The target is an HTH deoR-type domain-containing protein.

Target sequence: MDSLKEANLPEPEFKEELAGFSLYMRKDYYTEERLKEMGLNKRQIKAVTYVKENGKITNKKYQELNNIKKRQTSEDLAILENKGILEKIRTTGKGTYYILKGH

Starting nanobody, numbered sequentially along the chain: QVQLVESGGGLVQPGGSLRLSCAASGFSLSGKLLSWVRQAPGEGFEWVSSIDQEIGTQDGDSAKGRFTTSRDDAKNTLYLQMSNLQPEDTGVYYCATAGHGNRFYLYRSWGQGTQVTVSS

The two are predicted to dock like this:
Amino acid sequence: MDSLKEANLPEPEFKEELAGFSLYMRKDYYTEERLKEMGLNKRQIKAVTYVKENGKITNKKYQELNNIKKRQTSEDLAILENKGILEKIRTTGKGTYYILKGH
Amino acid sequence: QVQLVESGGGLVQPGGSLRLSCAASGFSLSGKLLSWVRQAPGEGFEWVSSIDQEIGTQDGDSAKGRFTTSRDDAKNTLYLQMSNLQPEDTGVYYCATAGHGNRFYLYRSWGQGTQVTVSS
């Protein structure tokens, strides 16, 4: 069990209910309480929650989610990256997006 | 009841092809970053690929040039078309609704997996 923490994989919550394999779920590190303690504003908390549910967020999606413009969005995302909560991923072509930074 | 079910695995010879499917029930795949991961016997998990409607497909090193990831949101299903399979591709293949790159964060669901065996 301990090796899973060191292999860049989430620590599973083991459950033997279906067909000989378990569903694995990692304990949620970025709770709303923790995000508030880290000094995030409501927009940023909403965005992190979105990434937890959907796997990633783009600048455009952040704008839509929070009903704000590109400049404020870029500032909000930069703070999330600087605090080590999100990681920016660039594709070889066009497009960037953010995912949760692993622990 | 939320469930992911992988299928399409099997035994193939080196150079062969397989098409894996991952059917979701109890929730919609639409709008989510979807990933394939695999685990070889006695090894940790390896990210294979991810796909998203906004950003497209991202392939891990093992997938580049050989595997094609696609999705059919109307059927709520994720696919992995594998070609030119080699023994090192042997393992259990899983789909997930989160995780990306060599840094993998599984927040929601694993499937049961489907076994792929590449052997002479």

All structures and changes in binding described here come from computation, not from measurement.

In the first round, R103K/Y107E is predicted to make binding no different from that of the starting design. Binder Arg103, in CDR3, forms a salt bridge with target Glu87, and lysine preserves it despite a shift in pose. Binder Tyr107 only grazes target Lys52, and its replacement is similarly peripheral. Retaining the positive charge plausibly explains the tolerance. The starting design remains the baseline.

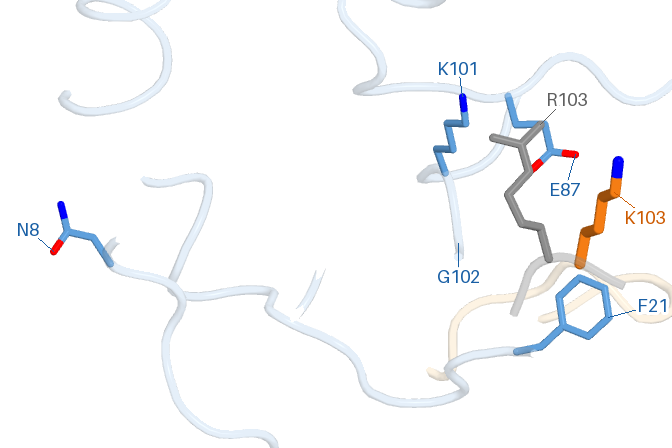
R103K near target Glu87, Lys101 and Gly102, with the old side chain in gray, the new one in orange and target residues in blue. Here and below, any dashes link polar atoms that lie close in one sampled model; the discussion ignores those that don't recur across predictions.

The computed outcome of D52E for engagement of the target is a loss. Binder Asp52, in CDR2, lies against target Lys56 and forms a salt bridge with it, whereas the variant cannot be placed reliably. Glutamate keeps the charge but adds a methylene group, which suggests that reach matters here. Aspartate is retained.

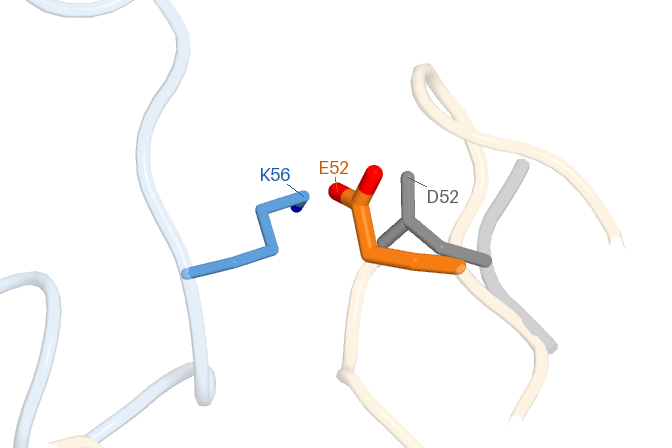
D52E overlaid on the baseline pose, beside target Lys56.

E54Q probably binds more loosely than the baseline, according to the prediction. Binder Glu54 supplies a second CDR2 salt bridge to target Lys56. Glutamine has nearly the same shape but no charge, so the missing ion pair is a likely cause, although the variant's binding mode is uncertain. The substitution is dropped.

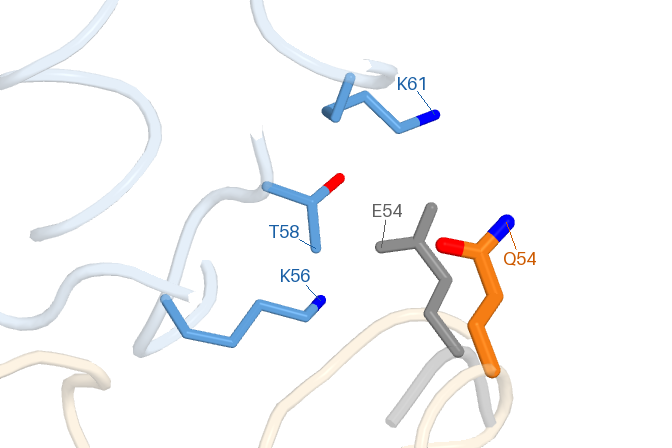
E54Q overlaid on the baseline pose, with target Lys56, Thr58 and Lys61.

With L106I in place, modelled binding is weaker than for the baseline. Binder Leu106, in CDR3, only brushes target Pro10, Tyr24 and Met25, and the variant yields no dependable complex. Such light contacts do not explain the loss, though branching closer to the backbone could alter the loop's shape. Leucine stays.

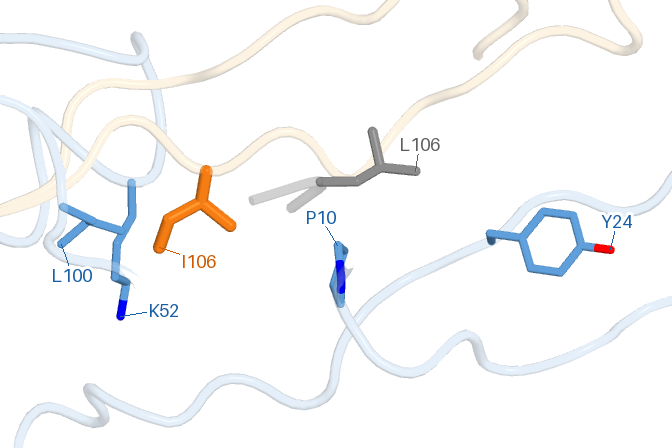
L106I overlaid on the baseline pose, with target Pro10, Tyr24, Lys52 and Leu100.

When G31E/A98N/Y105A enters the binder, predicted affinity rises sharply. In CDR1, the marginal contacts of Gly31 give way to a Glu31 hydrogen bond with target Tyr50 and a backbone hydrogen bond with target Lys56. In CDR3, Ala98 has no persistent contact, whereas Asn98 hydrogen-bonds to the backbone of target Lys52 and Gly55 and rests against Asn54 and Gly55. Binder Ala105 gives up the tyrosine's contacts with target Arg26 and Leu100. In the adjusted pose, binder Arg108 also bonds to the target Lys52 backbone.

The new bonds around the end of this target helix plausibly outweigh the lost aromatic contact, but no single substitution can be credited. All three enter the baseline.

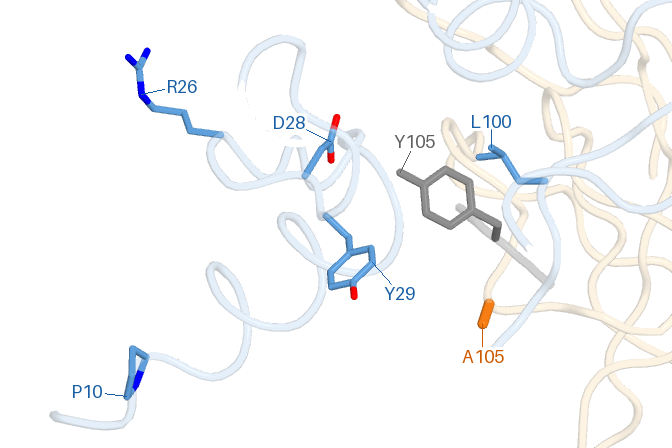
Y105A with target Pro10, Arg26, Tyr29 and Leu100.

On this prediction, N98D/R103K would make binding much weaker. The baseline has binder Asn98 bonded to the target backbone and binder Arg103 paired with target Glu87, while the variant has no trustworthy pose. Lysine at 103 is tolerated in the first round, so suspicion falls on Asp98, which lacks the amide that can donate hydrogen bonds to backbone carbonyls. Neither substitution is kept.

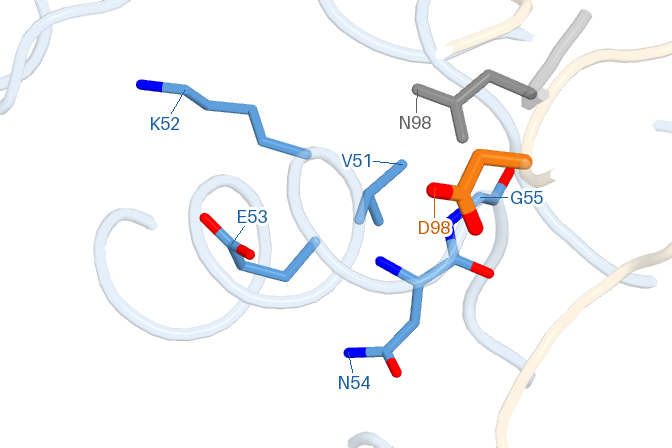
N98D beside the target stretch from Val51 to Gly55.

For L33I/D52N, the computed outcome is a large loss. Binder Leu33, in CDR1, shares a main-chain hydrogen bond with target Asn54 and joins binder Asp52 in flanking target Lys56. Asparagine removes the charge needed for the salt bridge, and isoleucine may fit the lysine less well. The variant's placement is unresolved and the two effects cannot be separated. The baseline stands.

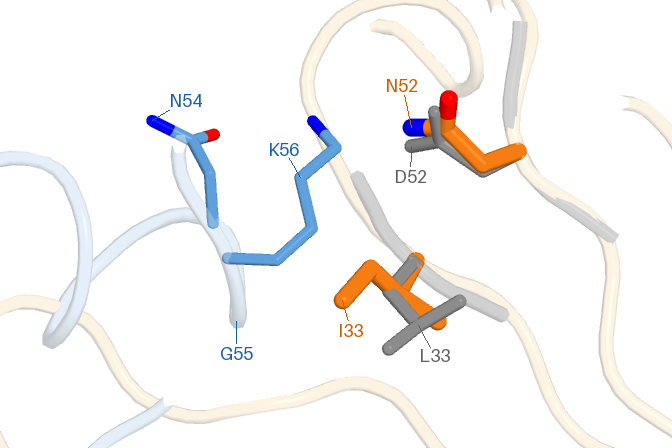
L33I/D52N overlaid on the baseline pose, with target Asn54, Gly55 and Lys56.

I55N/L106D is expected to bind more loosely than the baseline. Binder Ile55, in CDR2, sits against target Tyr97, whereas Asn55 merely skims Thr92. Binder Asp106 loses the leucine's faint contacts with target Ile99, Leu100 and Gly102. As the nanobody repositions, its Leu33 and Asp52 meet target Tyr97 and its Thr57 gains a main-chain bond to target Thr92, but both salt bridges to target Lys56 disappear. The new contacts apparently fail to compensate, and the pair is discarded.

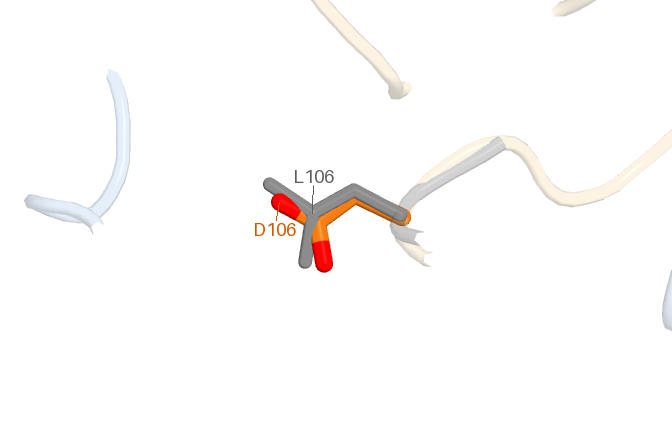
L106D with the baseline binder overlaid on the new pose, where no target residue is close enough to be drawn.

With D52F in place, predicted binding is far weaker than for the baseline. A bulky, uncharged ring replaces the carboxylate that pairs with target Lys56, and no credible arrangement of the complex emerges. Together with the glutamate and asparagine variants, this suggests that binder position 52 needs both a short side chain and a negative charge. Asp52 is kept.

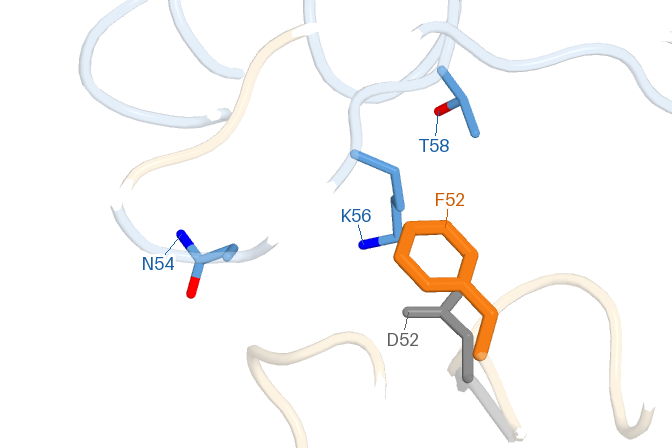
D52F overlaid on the baseline pose, with target Asn54, Lys56 and Thr58.

Introducing N98D/L106Q/S109D makes computed affinity fall steeply. Binder Leu106 and Ser109 have only slight contacts, the latter with target Ser22, while Asn98 bonds to the backbone of target Lys52 and Gly55. The variant's geometry is uncertain. A second large loss involving Asp98 supports a need for the amide, although the accompanying substitutions may contribute. None is adopted.

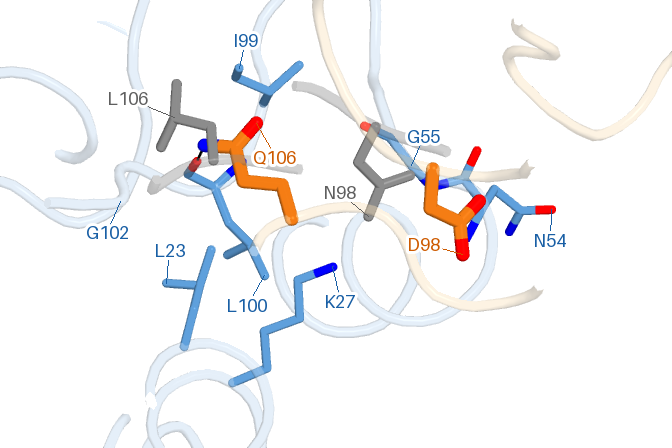
N98D/L106Q with target residues including Asn54, Gly55, Ile99 and Leu100.

Judged by the model, F104W is a gain for binding. Neither phenylalanine nor tryptophan at this CDR3 position makes lasting contact with the target, so direct interactions do not explain the result. The pose changes, and the larger ring may act through the conformation of the loop. Trp104 joins the baseline.

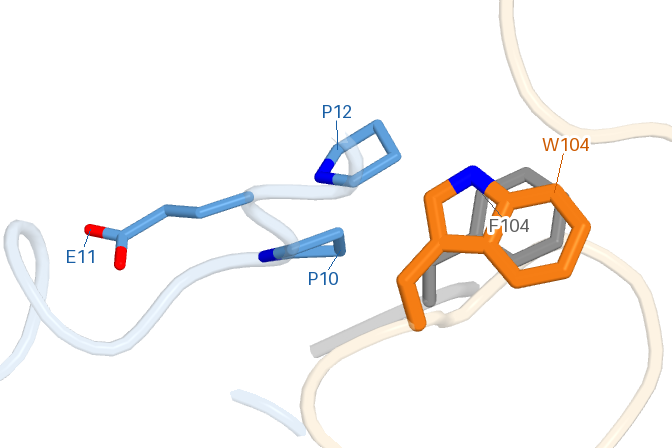
F104W near target Pro10, Glu11 and Pro12.

K32H/D52E/R103W is predicted to make binding much weaker. In the baseline, binder Lys32 of CDR1 hydrogen-bonds to the target Glu53 backbone and lies along target Asn54, Asp52 pairs with target Lys56, and Arg103 pairs with target Glu87 while touching Ile99. The variant disturbs all three sites and cannot be positioned with confidence. D52E is already unfavorable alone, and the share of the others is unknown. The baseline is unchanged.

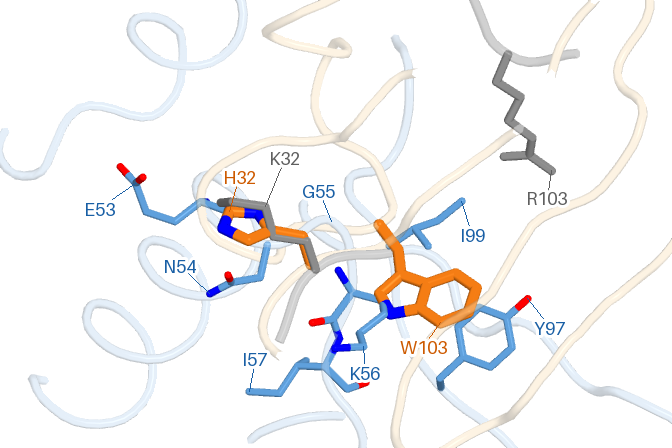
R103W/K32H overlaid on the baseline pose, with target Glu53, Asn54, Tyr97 and Ile99.

The modelled outcome of E31R/Y107F is a large loss of engagement. Binder Arg31 retains the backbone bond to target Lys56 but loses the glutamate's hydrogen bond to Tyr50. Binder Phe107 grazes target Leu23 and Met25, where the tyrosine has no stable contact. With the altered pose, binder Asn98 loses contact with target Asn54 and binder Arg108 loses its bond to the target Lys52 backbone. Charge reversal near the target's lysines is a plausible, though unisolated, cause. Both substitutions are set aside.

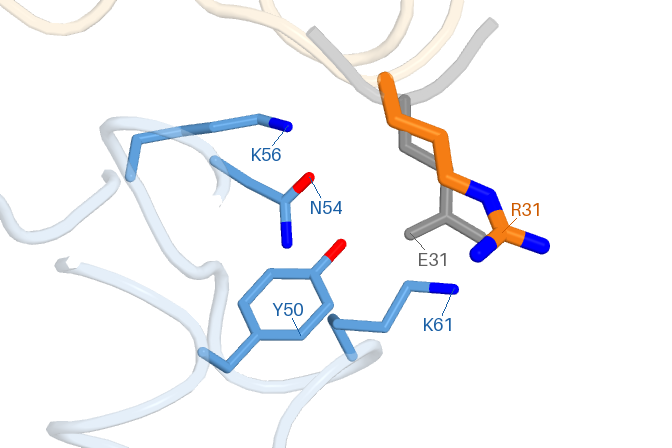
E31R with target Tyr50, Asn54, Lys56 and Lys61.

K32Y probably binds far more loosely than the baseline, on this prediction. Binder Lys32 reaches past target Asn54 to the Glu53 backbone, and the tyrosine variant has no well-defined pose. A flexible, positively charged side chain should suit the carbonyls at a helix end better than a rigid ring does. Lysine is retained.

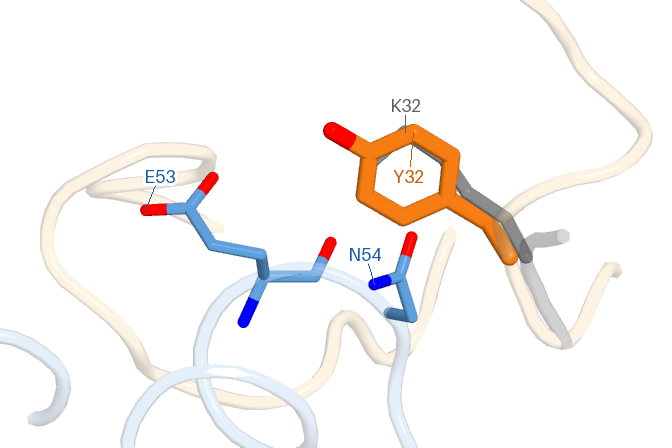
K32Y overlaid on the baseline pose, beside target Glu53 and Asn54.

With H100F/R103Y/A105G in place, computed binding is much weaker than for the baseline. Binder His100, in CDR3, covers target Ile89, Tyr97 and Ile99 and hydrogen-bonds to Tyr97. Phenylalanine keeps a ring but cannot form that side-chain bond. Tyrosine at binder position 103 cannot form the salt bridge to target Glu87, and glycine removes the Ala105 methyl group, which in this baseline contacts target Arg26. Any of these could contribute, as the variant's placement is unreliable. None is carried forward.

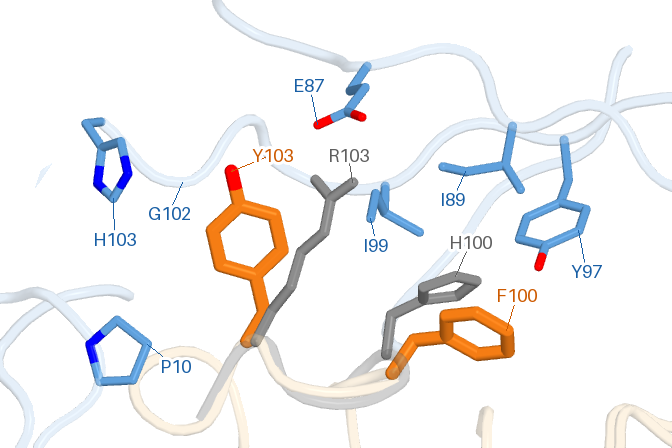
R103Y/H100F overlaid on the baseline pose, with target Glu87, Ile89, Tyr97 and Ile99.

When K32H/R103S/L106Y is introduced, predicted affinity falls markedly. Binder His32 makes no sustained contact, and Ser103 exchanges the salt bridge to target Glu87 for a bond to the target Leu100 backbone. Binder Tyr106 keeps the leucine's contact with target Leu100, adds hydrogen bonds to Asp28 and the backbone of Tyr29 and Tyr30, and lies against Tyr30 and Lys52.

The rearranged binder also gains contacts with target Gly55 and Thr91, but its Glu31 and Leu33 lose their hydrogen bonds to target Tyr50, Lys56 and Asn54. The added interactions seem not to repay the disruption of CDR1 and the lost ion pair, so the baseline is kept.

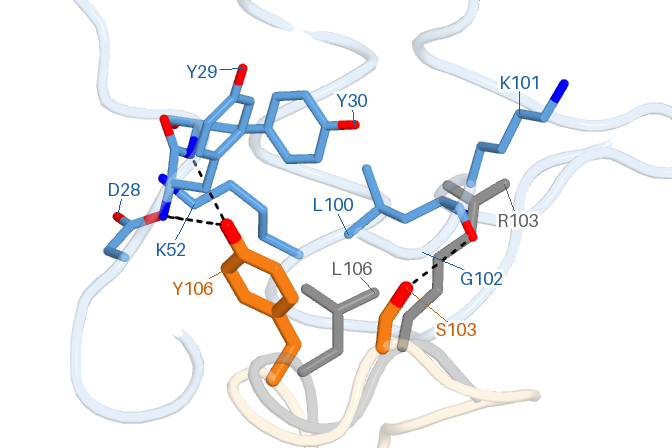
L106Y/R103S with the baseline binder overlaid on the new pose, near target Asp28, Tyr29, Tyr30, Lys52 and Leu100.

By the computed comparison, S30R/S109E is a gain for binding. Neither binder position, in CDR1 and CDR3 respectively, contacts the target consistently before or after substitution. The pose moves and binder Leu106 loses contact with target Leu100, so the contacts leave the gain unexplained. Both substitutions enter the baseline.

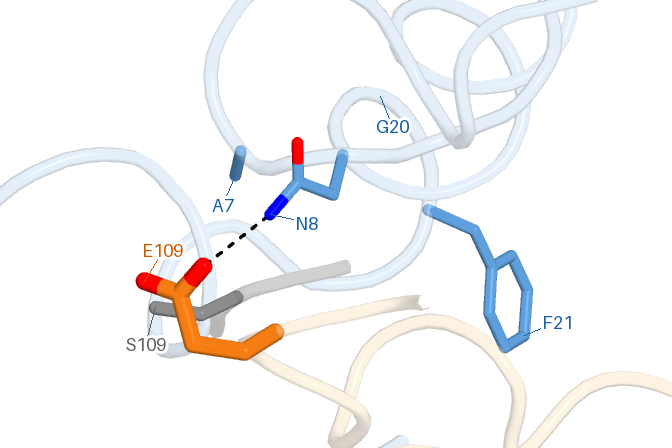
S109E with target Ala7, Asn8, Gly20 and Phe21.

The best design overall carries S30R/G31E/A98N/F104W/Y105A/S109E. It is predicted to bind far better than the starting nanobody, and its interface is modelled with confidence.

Final sequence: QVQLVESGGGLVQPGGSLRLSCAASGFSLREKLLSWVRQAPGEGFEWVSSIDQEIGTQDGDSAKGRFTTSRDDAKNTLYLQMSNLQPEDTGVYYCATNGHGNRWALYREWGQGTQVTVSS

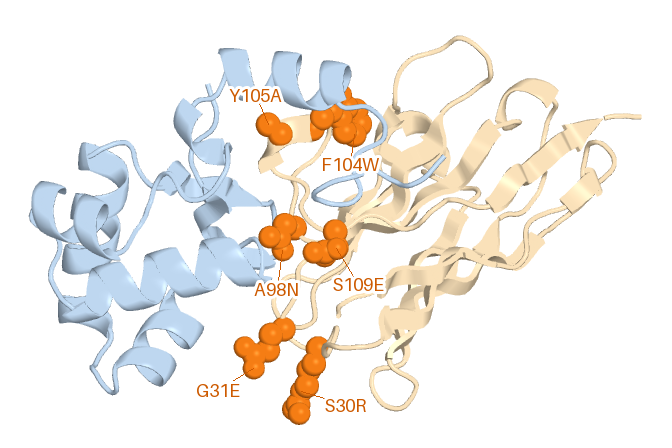
The final complex, with the target in pale blue, the binder in pale orange and side chains that differ from the start as orange spheres.

The predictions favor a binder that surrounds the target segment from Tyr50 to Lys56 with polar partners. Target Lys56 is best served by two carboxylates, the short Asp52 and Glu54 of the binder, with the latter also contacting target Thr58 and Lys61. Binder Glu31 provides an acceptor for target Tyr50. The exposed target backbone suits hydrogen-bond donors at binder Lys32, Asn98 and Arg108, supported by the main chain of Leu33, and Arg108 also pairs with target Glu53.

On the target's strands, the favored arrangement places binder Ile55 against Tyr97, with hydrogen bonds to that tyrosine from binder Gln58 and His100. The histidine ring also covers target Ile89 and Ile99. Target Glu87 appears to call for a positive side chain at binder position 103, and leucine remains the preferred residue at binder position 106, beside target Met25. Trp104 and the Arg30/Glu109 combination are favored for reasons the contacts do not reveal.

The predictions argue against lengthening or replacing binder Asp52, neutralizing Glu54, or putting a ring at position 32. Less directly, because they appear only in combinations, aspartate at 98, arginine at 31 and neutral residues at 103 are also disfavored. New contacts elsewhere are not expected to help when they cost the bonds around target Lys56.